Researcher: The target is a predicted redox protein from Bacillota: MDKTVDARGLLCPEPVLLTKKAIEKEKGGTIRVLVDNNAARENVTRLAKSLGWNITITTREDEYEIVLTK

The starting antibody Fv, numbered sequentially along each chain, is: VH: QVQLVESGGGVVRPGRSLRLSCAASGFTVSESYMNWVRQAPGKGLEWVAYISAKGNKKYYRDSVKGRFTISRDDSKNTLYLQMNSLRTEDTAVYYCARSEELETESGNQTYAMGVWGLGTTVTVSS VL: DIVMTQSPLSLSVTPGEPASISCRSSQSLDESVLTYLLDWYLQKPGHSPQLLIYLVSNRASGVPDRFSGSGSGTEYTLKISRVEAEDVGVYYCMQLLHPPRTFGQGTKLEIK

A model of the two together, with the target as the first chain:
Amino acid sequence: MDKTVDARGLLCPEPVLLTKKAIEKEKGGTIRVLVDNNAARENVTRLAKSLGWNITITTREDEYEIVLTK
Amino acid sequence: QVQLVESGGGVVRPGRSLRLSCAASGFTVSESYMNWVRQAPGKGLEWVAYISAKGNKKYYRDSVKGRFTISRDDSKNTLYLQMNSLRTEDTAVYYCARSEELETESGNQTYAMGVWGLGTTVTVSS
Amino acid sequence: DIVMTQSPLSLSVTPGEPASISCRSSQSLDESVLTYLLDWYLQKPGHSPQLLIYLVSNRASGVPDRFSGSGSGTEYTLKISRVEAEDVGVYYCMQLLHPPRTFGQGTKLEIK
């Protein structure tokens, strides 16, 4: 079952904190993270890589969908 | 040239309302994270509220939650702070500030309040 | 709320001499891959605040290289290698880790 973390409209540190909580709860599978700024995209990506998740990013206008899989 | 100019401050009695305005030029408020920060006479800085670039998230310090509302009018490129049920503790100079996207020397990105308005004074006294 | 404690609250410096301002947080400002979540602001007399340093050590545009910042965890420091008359004002640190964002109480820098 996919989990979605909607962190649009949030600045550091909230997108990372929310994503970390989702990763700790799900332990694997697919997590979709929505962000609307470059700092959030980079920081969520860095967090997910540090925890061994695969990452695919889709850009929609000025928003990013970051799909984490493990 | 990026600029922020606040207005709408004044002297009011406790329990009354005021609406502060922050007129922006040189950038679009609907593409920016915008903040209100206040400073009581002779005191330090206190963050009050911010609104996200999309306008879908609004955050307040606890002492003003339920009484203050941050909002904006994109057609006027103007940020607002509606202040209801004012208390003497709300006496301060109120600044609006834009959170700018900044890059570190290592190439990471962050946001910080790099553009500040001139401030508008709110005095709440009986 | 994270409490930011600055020291000293006031200092007087002879022009050309160094200054150091400390900022201590009530809890670590490091969280996983997020580090250095502290900014510095300067408010010159009669003026609005201005961003001085972001993420501990990055100087904002136009800030001279005599300003430097360092620190991690709960302890952060702003240094001015040679104080000039234009550096007078009140310096504030601000943490970015935990809402609400909070400032230190300020450090007033004066010229002796």

Modeller: All structures and outcomes here are computed predictions, with no binding measured.

Researcher: Does a mutant with heavy-chain Y33L and light-chain S32R retain, exceed or fall short of the starting design's binding?

Modeller: It is predicted to fall short, so the start remains the incumbent. Heavy-chain Y33 rests against target G9 and L11 and hydrogen-bonds to D36, while light-chain S32 contacts target K20. The mutant cannot be placed reliably. Leucine lacks the hydroxyl for that bond, but either change could be responsible.

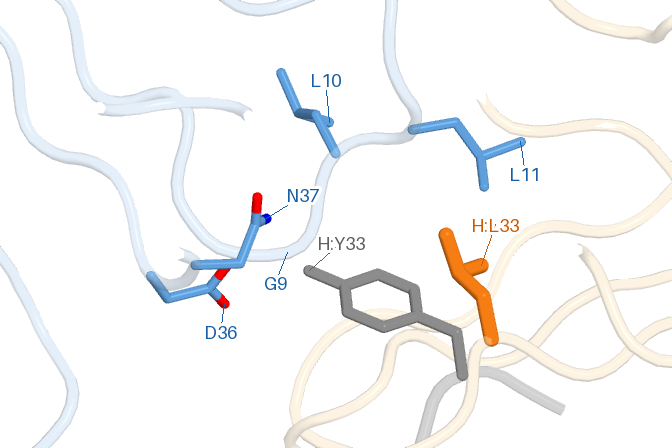
Heavy-chain Y33L, old side chain gray and new orange, near target G9, L11 and D36 in blue. The close-ups each come from a single predicted structure, whose polar contacts are dashed; the text follows the consensus of the predictions, so the two can differ.

Researcher: After heavy-chain G107L and Y111D, does binding go down?

Modeller: No, predicted binding stays about level, and neither change is kept. Position 107 trades a glancing contact with target E42 for one with R46. Y111 lies against target L11, N37 and A39, whereas aspartate reaches only L11. Heavy-chain Y50 and light-chain R101 gain contact with L11, perhaps offsetting losses here and at target E42 and C12.

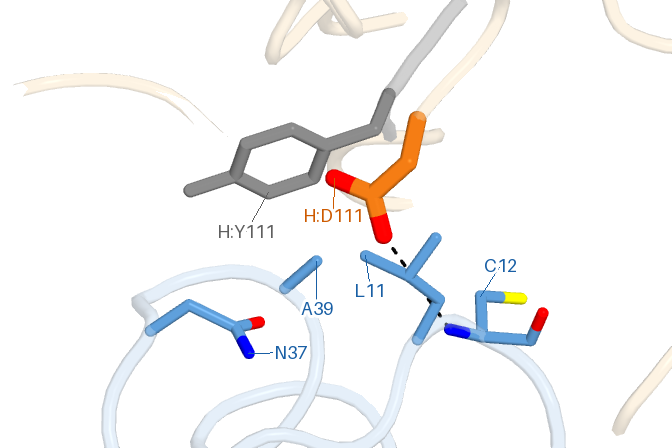
Heavy-chain Y111D with target L11, N37 and A39.

Researcher: Would I regret ordering light-chain V33I?

Modeller: Not really; modelled binding is essentially unchanged, and valine stays. Isoleucine keeps the contacts with target R46 and L47, adds V16 and N43, and hydrogen-bonds to R46 through its backbone. Heavy-chain contacts with target R8 and E42 are lost, which may cancel the gain.

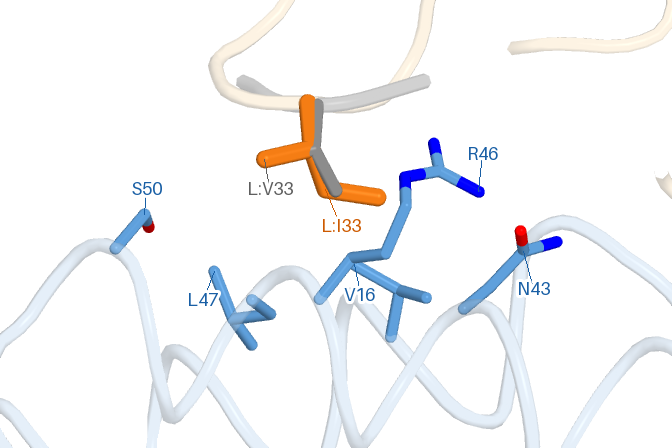
Light-chain V33I with target V16, N43, R46 and L47.

Researcher: How does heavy-chain Y33K compare with the incumbent?

Modeller: Its predicted binding falls short. Lysine could in principle pair with target D36, yet no dependable arrangement emerges. A positive charge apparently cannot replace tyrosine's hydroxyl and its flat ring against target G9 and L11.

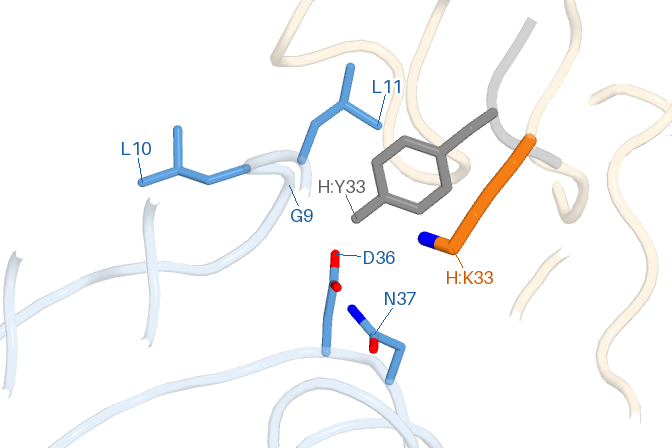
Heavy-chain Y33K with target G9, L11 and D36.

Researcher: Does binding drop with heavy-chain Y33T?

Modeller: Yes, it is predicted to drop, and the mutant's placement is uncertain. Threonine has a hydroxyl but is probably too short to reach target D36 while covering G9 and L11.

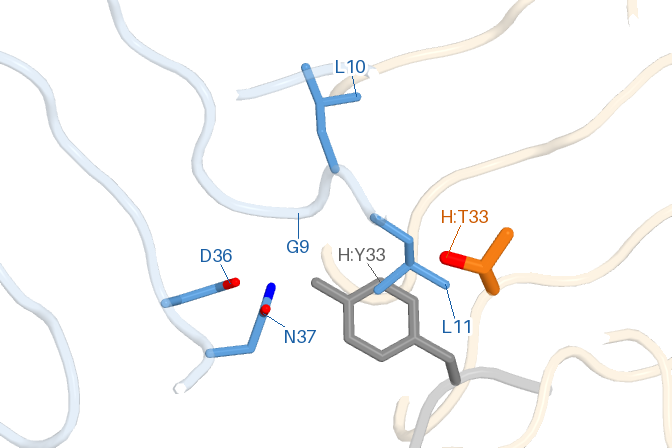
Heavy-chain Y33T with target G9, L11 and D36.

Researcher: Is light-chain L97F a change I'd regret?

Modeller: Probably; expected binding gets worse. Leucine sits against target P13. Phenylalanine is also hydrophobic, so its bulk or rigid shape may be the problem, though there is no trustworthy mutant complex to confirm that.

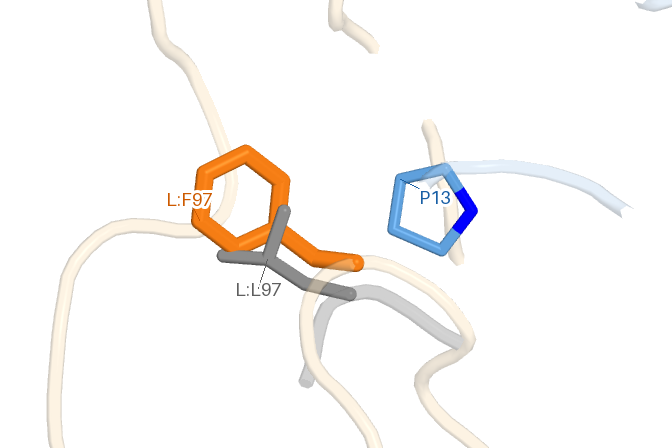
Light-chain L97F with target P13.

Researcher: Do light-chain L34Y and L97W together match, beat or trail the incumbent?

Modeller: They trail it in predicted binding, so both leucines stay. Both touch target P13, and L34 also meets target V16. With the aromatics, the antibody finds no convincing position. Crowding against this helix is plausible, but the two effects cannot be separated.

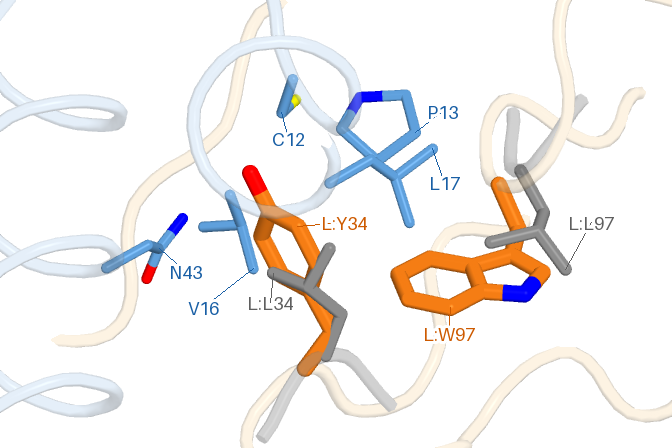
Light-chain L34Y and L97W with target P13 and V16.

Researcher: After light-chain P99K, does binding go down?

Modeller: No, predicted binding goes up instead, and this becomes the incumbent. Proline only grazes target E14, whereas lysine lies against it and forms a salt bridge, the likely source of the gain. Light-chain R101 also pairs with E14, and heavy-chain N56 hydrogen-bonds to the target R8 backbone, although light-chain L37 leaves target C12.

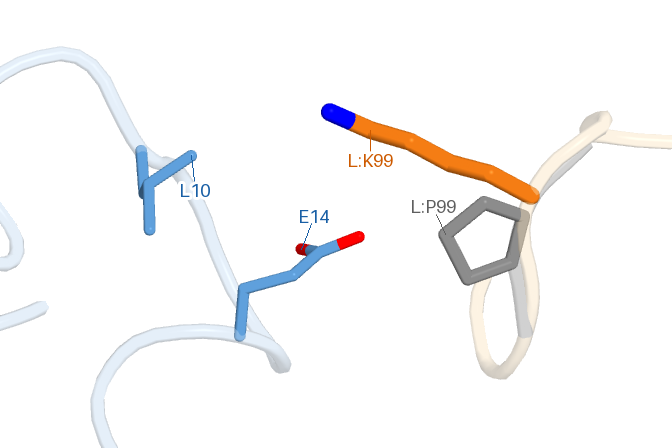
Light-chain P99K with target L10 and E14.

Researcher: Would I regret adding heavy-chain K54R?

Modeller: Not really; computed binding is about the same, so the incumbent stands. Lysine touches target D36 and E63, forming a salt bridge with E63. Arginine bridges to both but loses the close packing, apparently an even trade.

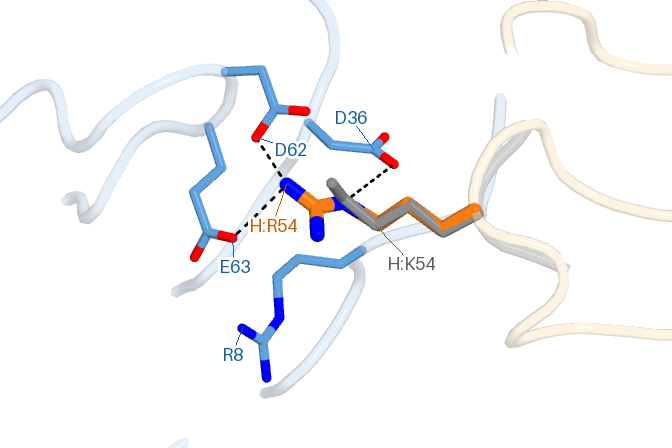
Heavy-chain K54R with target D36 and E63.

Researcher: Does light-chain V33L retain the incumbent's binding?

Modeller: It is predicted to fall short. Valine contacts target R46 and L47, with its backbone hydrogen-bonded to R46; leucine keeps only L47. Light-chain R101 also loses its bridge to target E14. Since isoleucine is tolerated, branching near the backbone may suit this site.

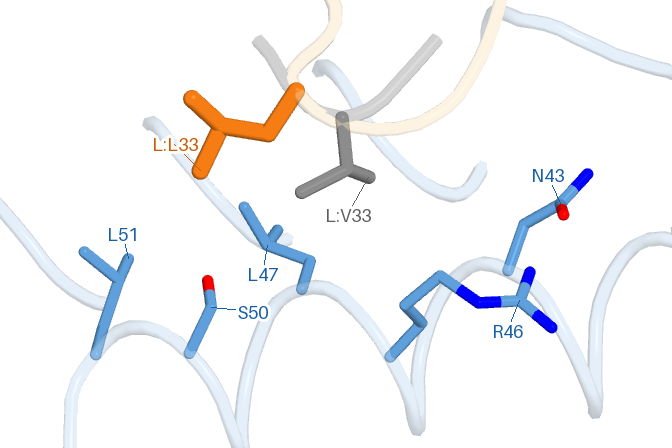
Light-chain V33L with target R46 and L47.

Researcher: Does heavy-chain Y111I lower binding?

Modeller: No, it raises predicted binding and joins light-chain P99K in the incumbent. Isoleucine keeps target L11 and N37 but gives up A39. Meanwhile, heavy-chain Y33 gains hydrogen bonds to the target backbone at G9 and L10 and settles against D36. A compact hydrophobic residue may let Y33 seat better, outweighing the lost bonds from heavy-chain K57 to target R8 and light-chain R101 to target E14.

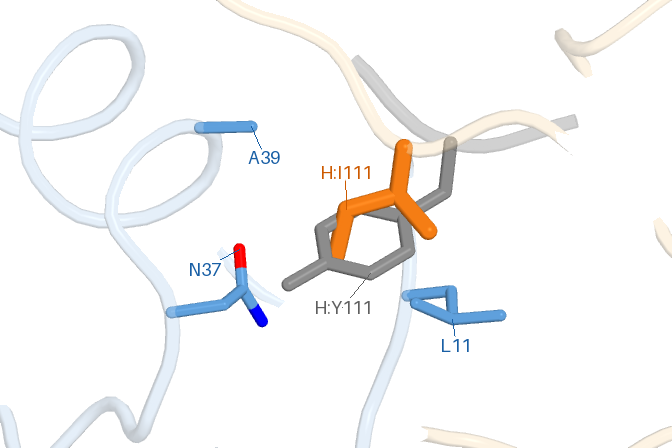
Heavy-chain Y111I with target L11, N37 and A39.

Researcher: Would I regret ordering heavy-chain N56D with light-chain L34Y?

Modeller: Probably; predicted binding gets far worse, with no reliable placement. N56 hydrogen-bonds to the target R8 backbone, and L34 nestles among target C12, P13, V16 and N43. Aspartate cannot donate that bond, and tyrosine may overfill the leucine's space. Both mutants containing L34Y lose ground, but neither isolates it.

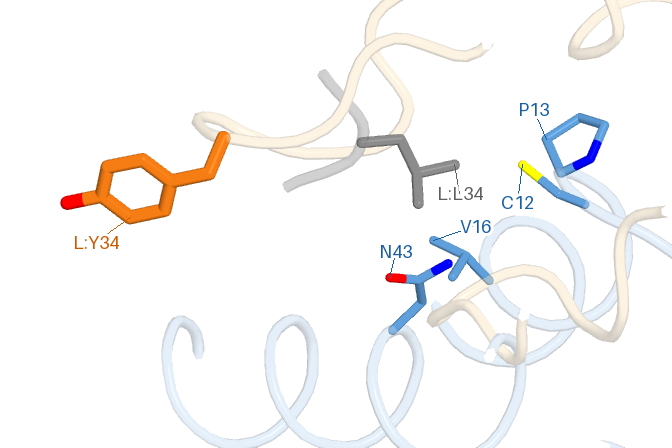
Light-chain L34Y, laid onto the earlier design's pose, with target C12, P13, V16 and N43.

Researcher: Where do heavy-chain Y33V and light-chain S32T together stand against the incumbent?

Modeller: Far short in predicted binding, and the complex is uncertain. Light-chain S32 only brushes target K20 and L47, while heavy-chain Y33 now hydrogen-bonds to target G9, L10 and D36. Valine's side chain cannot make such bonds, so it is the likelier cause, though S32T may contribute.

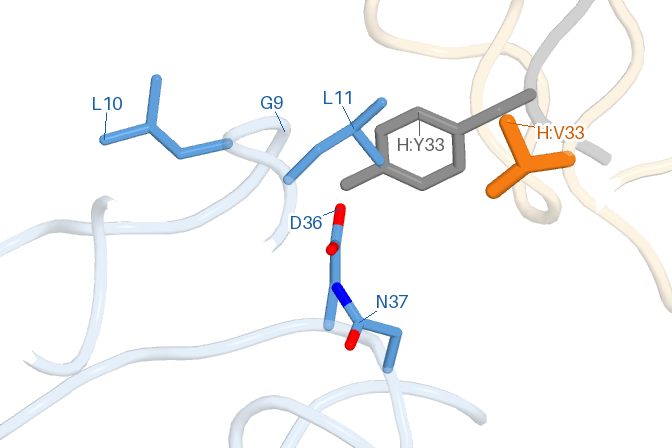
Heavy-chain Y33V with target G9, L10, L11 and D36.

Researcher: After heavy-chain K54R and G55R, does binding fall?

Modeller: No, it is predicted to rise, and both changes enter the incumbent. Beforehand, K54 bridges to both target D62 and E63, and G55 makes no lasting contact. Now R54 pairs with D62 and R55 with E63, while R55 also lies against target R8 despite their like charges. Giving each acid its own partner probably helps. K54R alone is neutral in an earlier incumbent, which points to G55R or the combination.

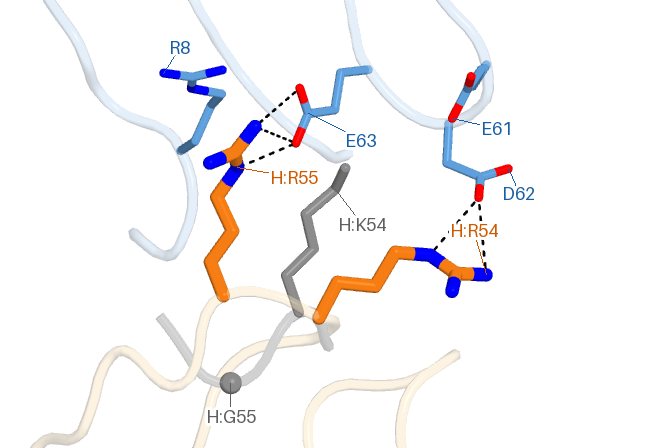
Heavy-chain K54R and G55R with target R8, D62 and E63.

Researcher: Is heavy-chain S99D something I'd regret?

Modeller: Probably; modelled binding worsens, so serine stays. It has no consistent target contact, and aspartate merely skims target L11. Heavy-chain Q109 loses target A39, while light-chain L37 and R101 lose target C12 and L11, respectively. An unpaired charge beside a hydrophobic residue may unsettle the surrounding fit.

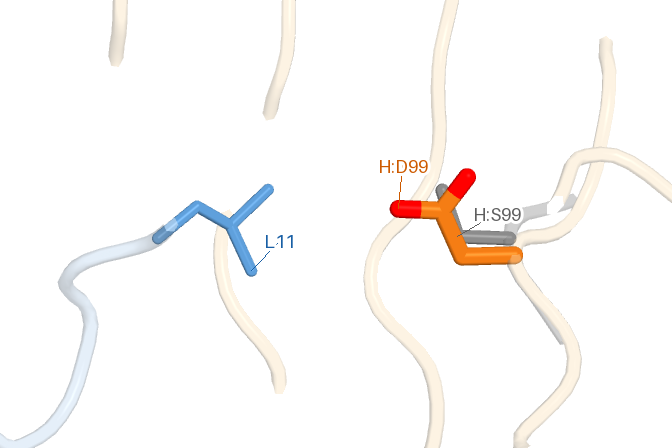
Heavy-chain S99D with target L11.

Researcher: Which design is best overall?

Modeller: The one carrying light-chain P99K and heavy-chain K54R, G55R and Y111I. It has a confidently modelled interface and is predicted to bind far better than the start: VH: QVQLVESGGGVVRPGRSLRLSCAASGFTVSESYMNWVRQAPGKGLEWVAYISARRNKKYYRDSVKGRFTISRDDSKNTLYLQMNSLRTEDTAVYYCARSEELETESGNQTIAMGVWGLGTTVTVSS VL: DIVMTQSPLSLSVTPGEPASISCRSSQSLDESVLTYLLDWYLQKPGHSPQLLIYLVSNRASGVPDRFSGSGSGTEYTLKISRVEAEDVGVYYCMQLLHKPRTFGQGTKLEIK

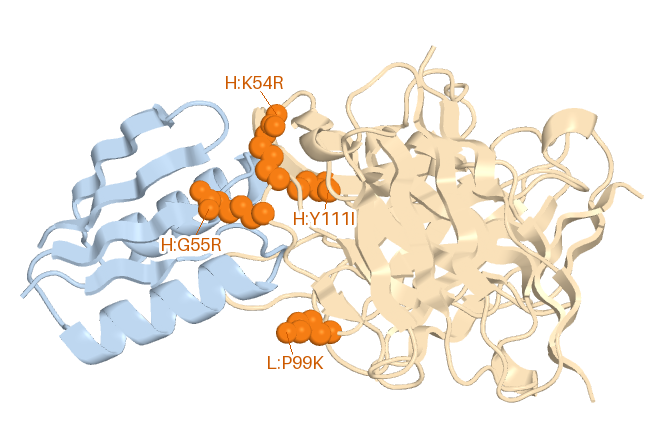
The final complex, target pale blue and binder pale orange, with side chains that differ from the start as orange spheres.

Researcher: What does this target want from a binder?

Modeller: The predictions favor tyrosine at heavy-chain 33, covering the target's G9 to L11 loop and hydrogen-bonding to its backbone and D36, along with a compact isoleucine at heavy-chain 111 beside target N37. They favor positive partners for the target's acids: lysine at light-chain 99 for E14, and arginines at heavy-chain 54 and 55 for D62 and E63. The target helices suit aliphatic side chains, with valine or isoleucine at light-chain 33 and leucine at 34.

They argue against replacing heavy-chain Y33, putting aspartate at heavy-chain 99, or using leucine at light-chain 33. Aromatics also look unfavorable at light-chain 97 and, less certainly, at light-chain 34.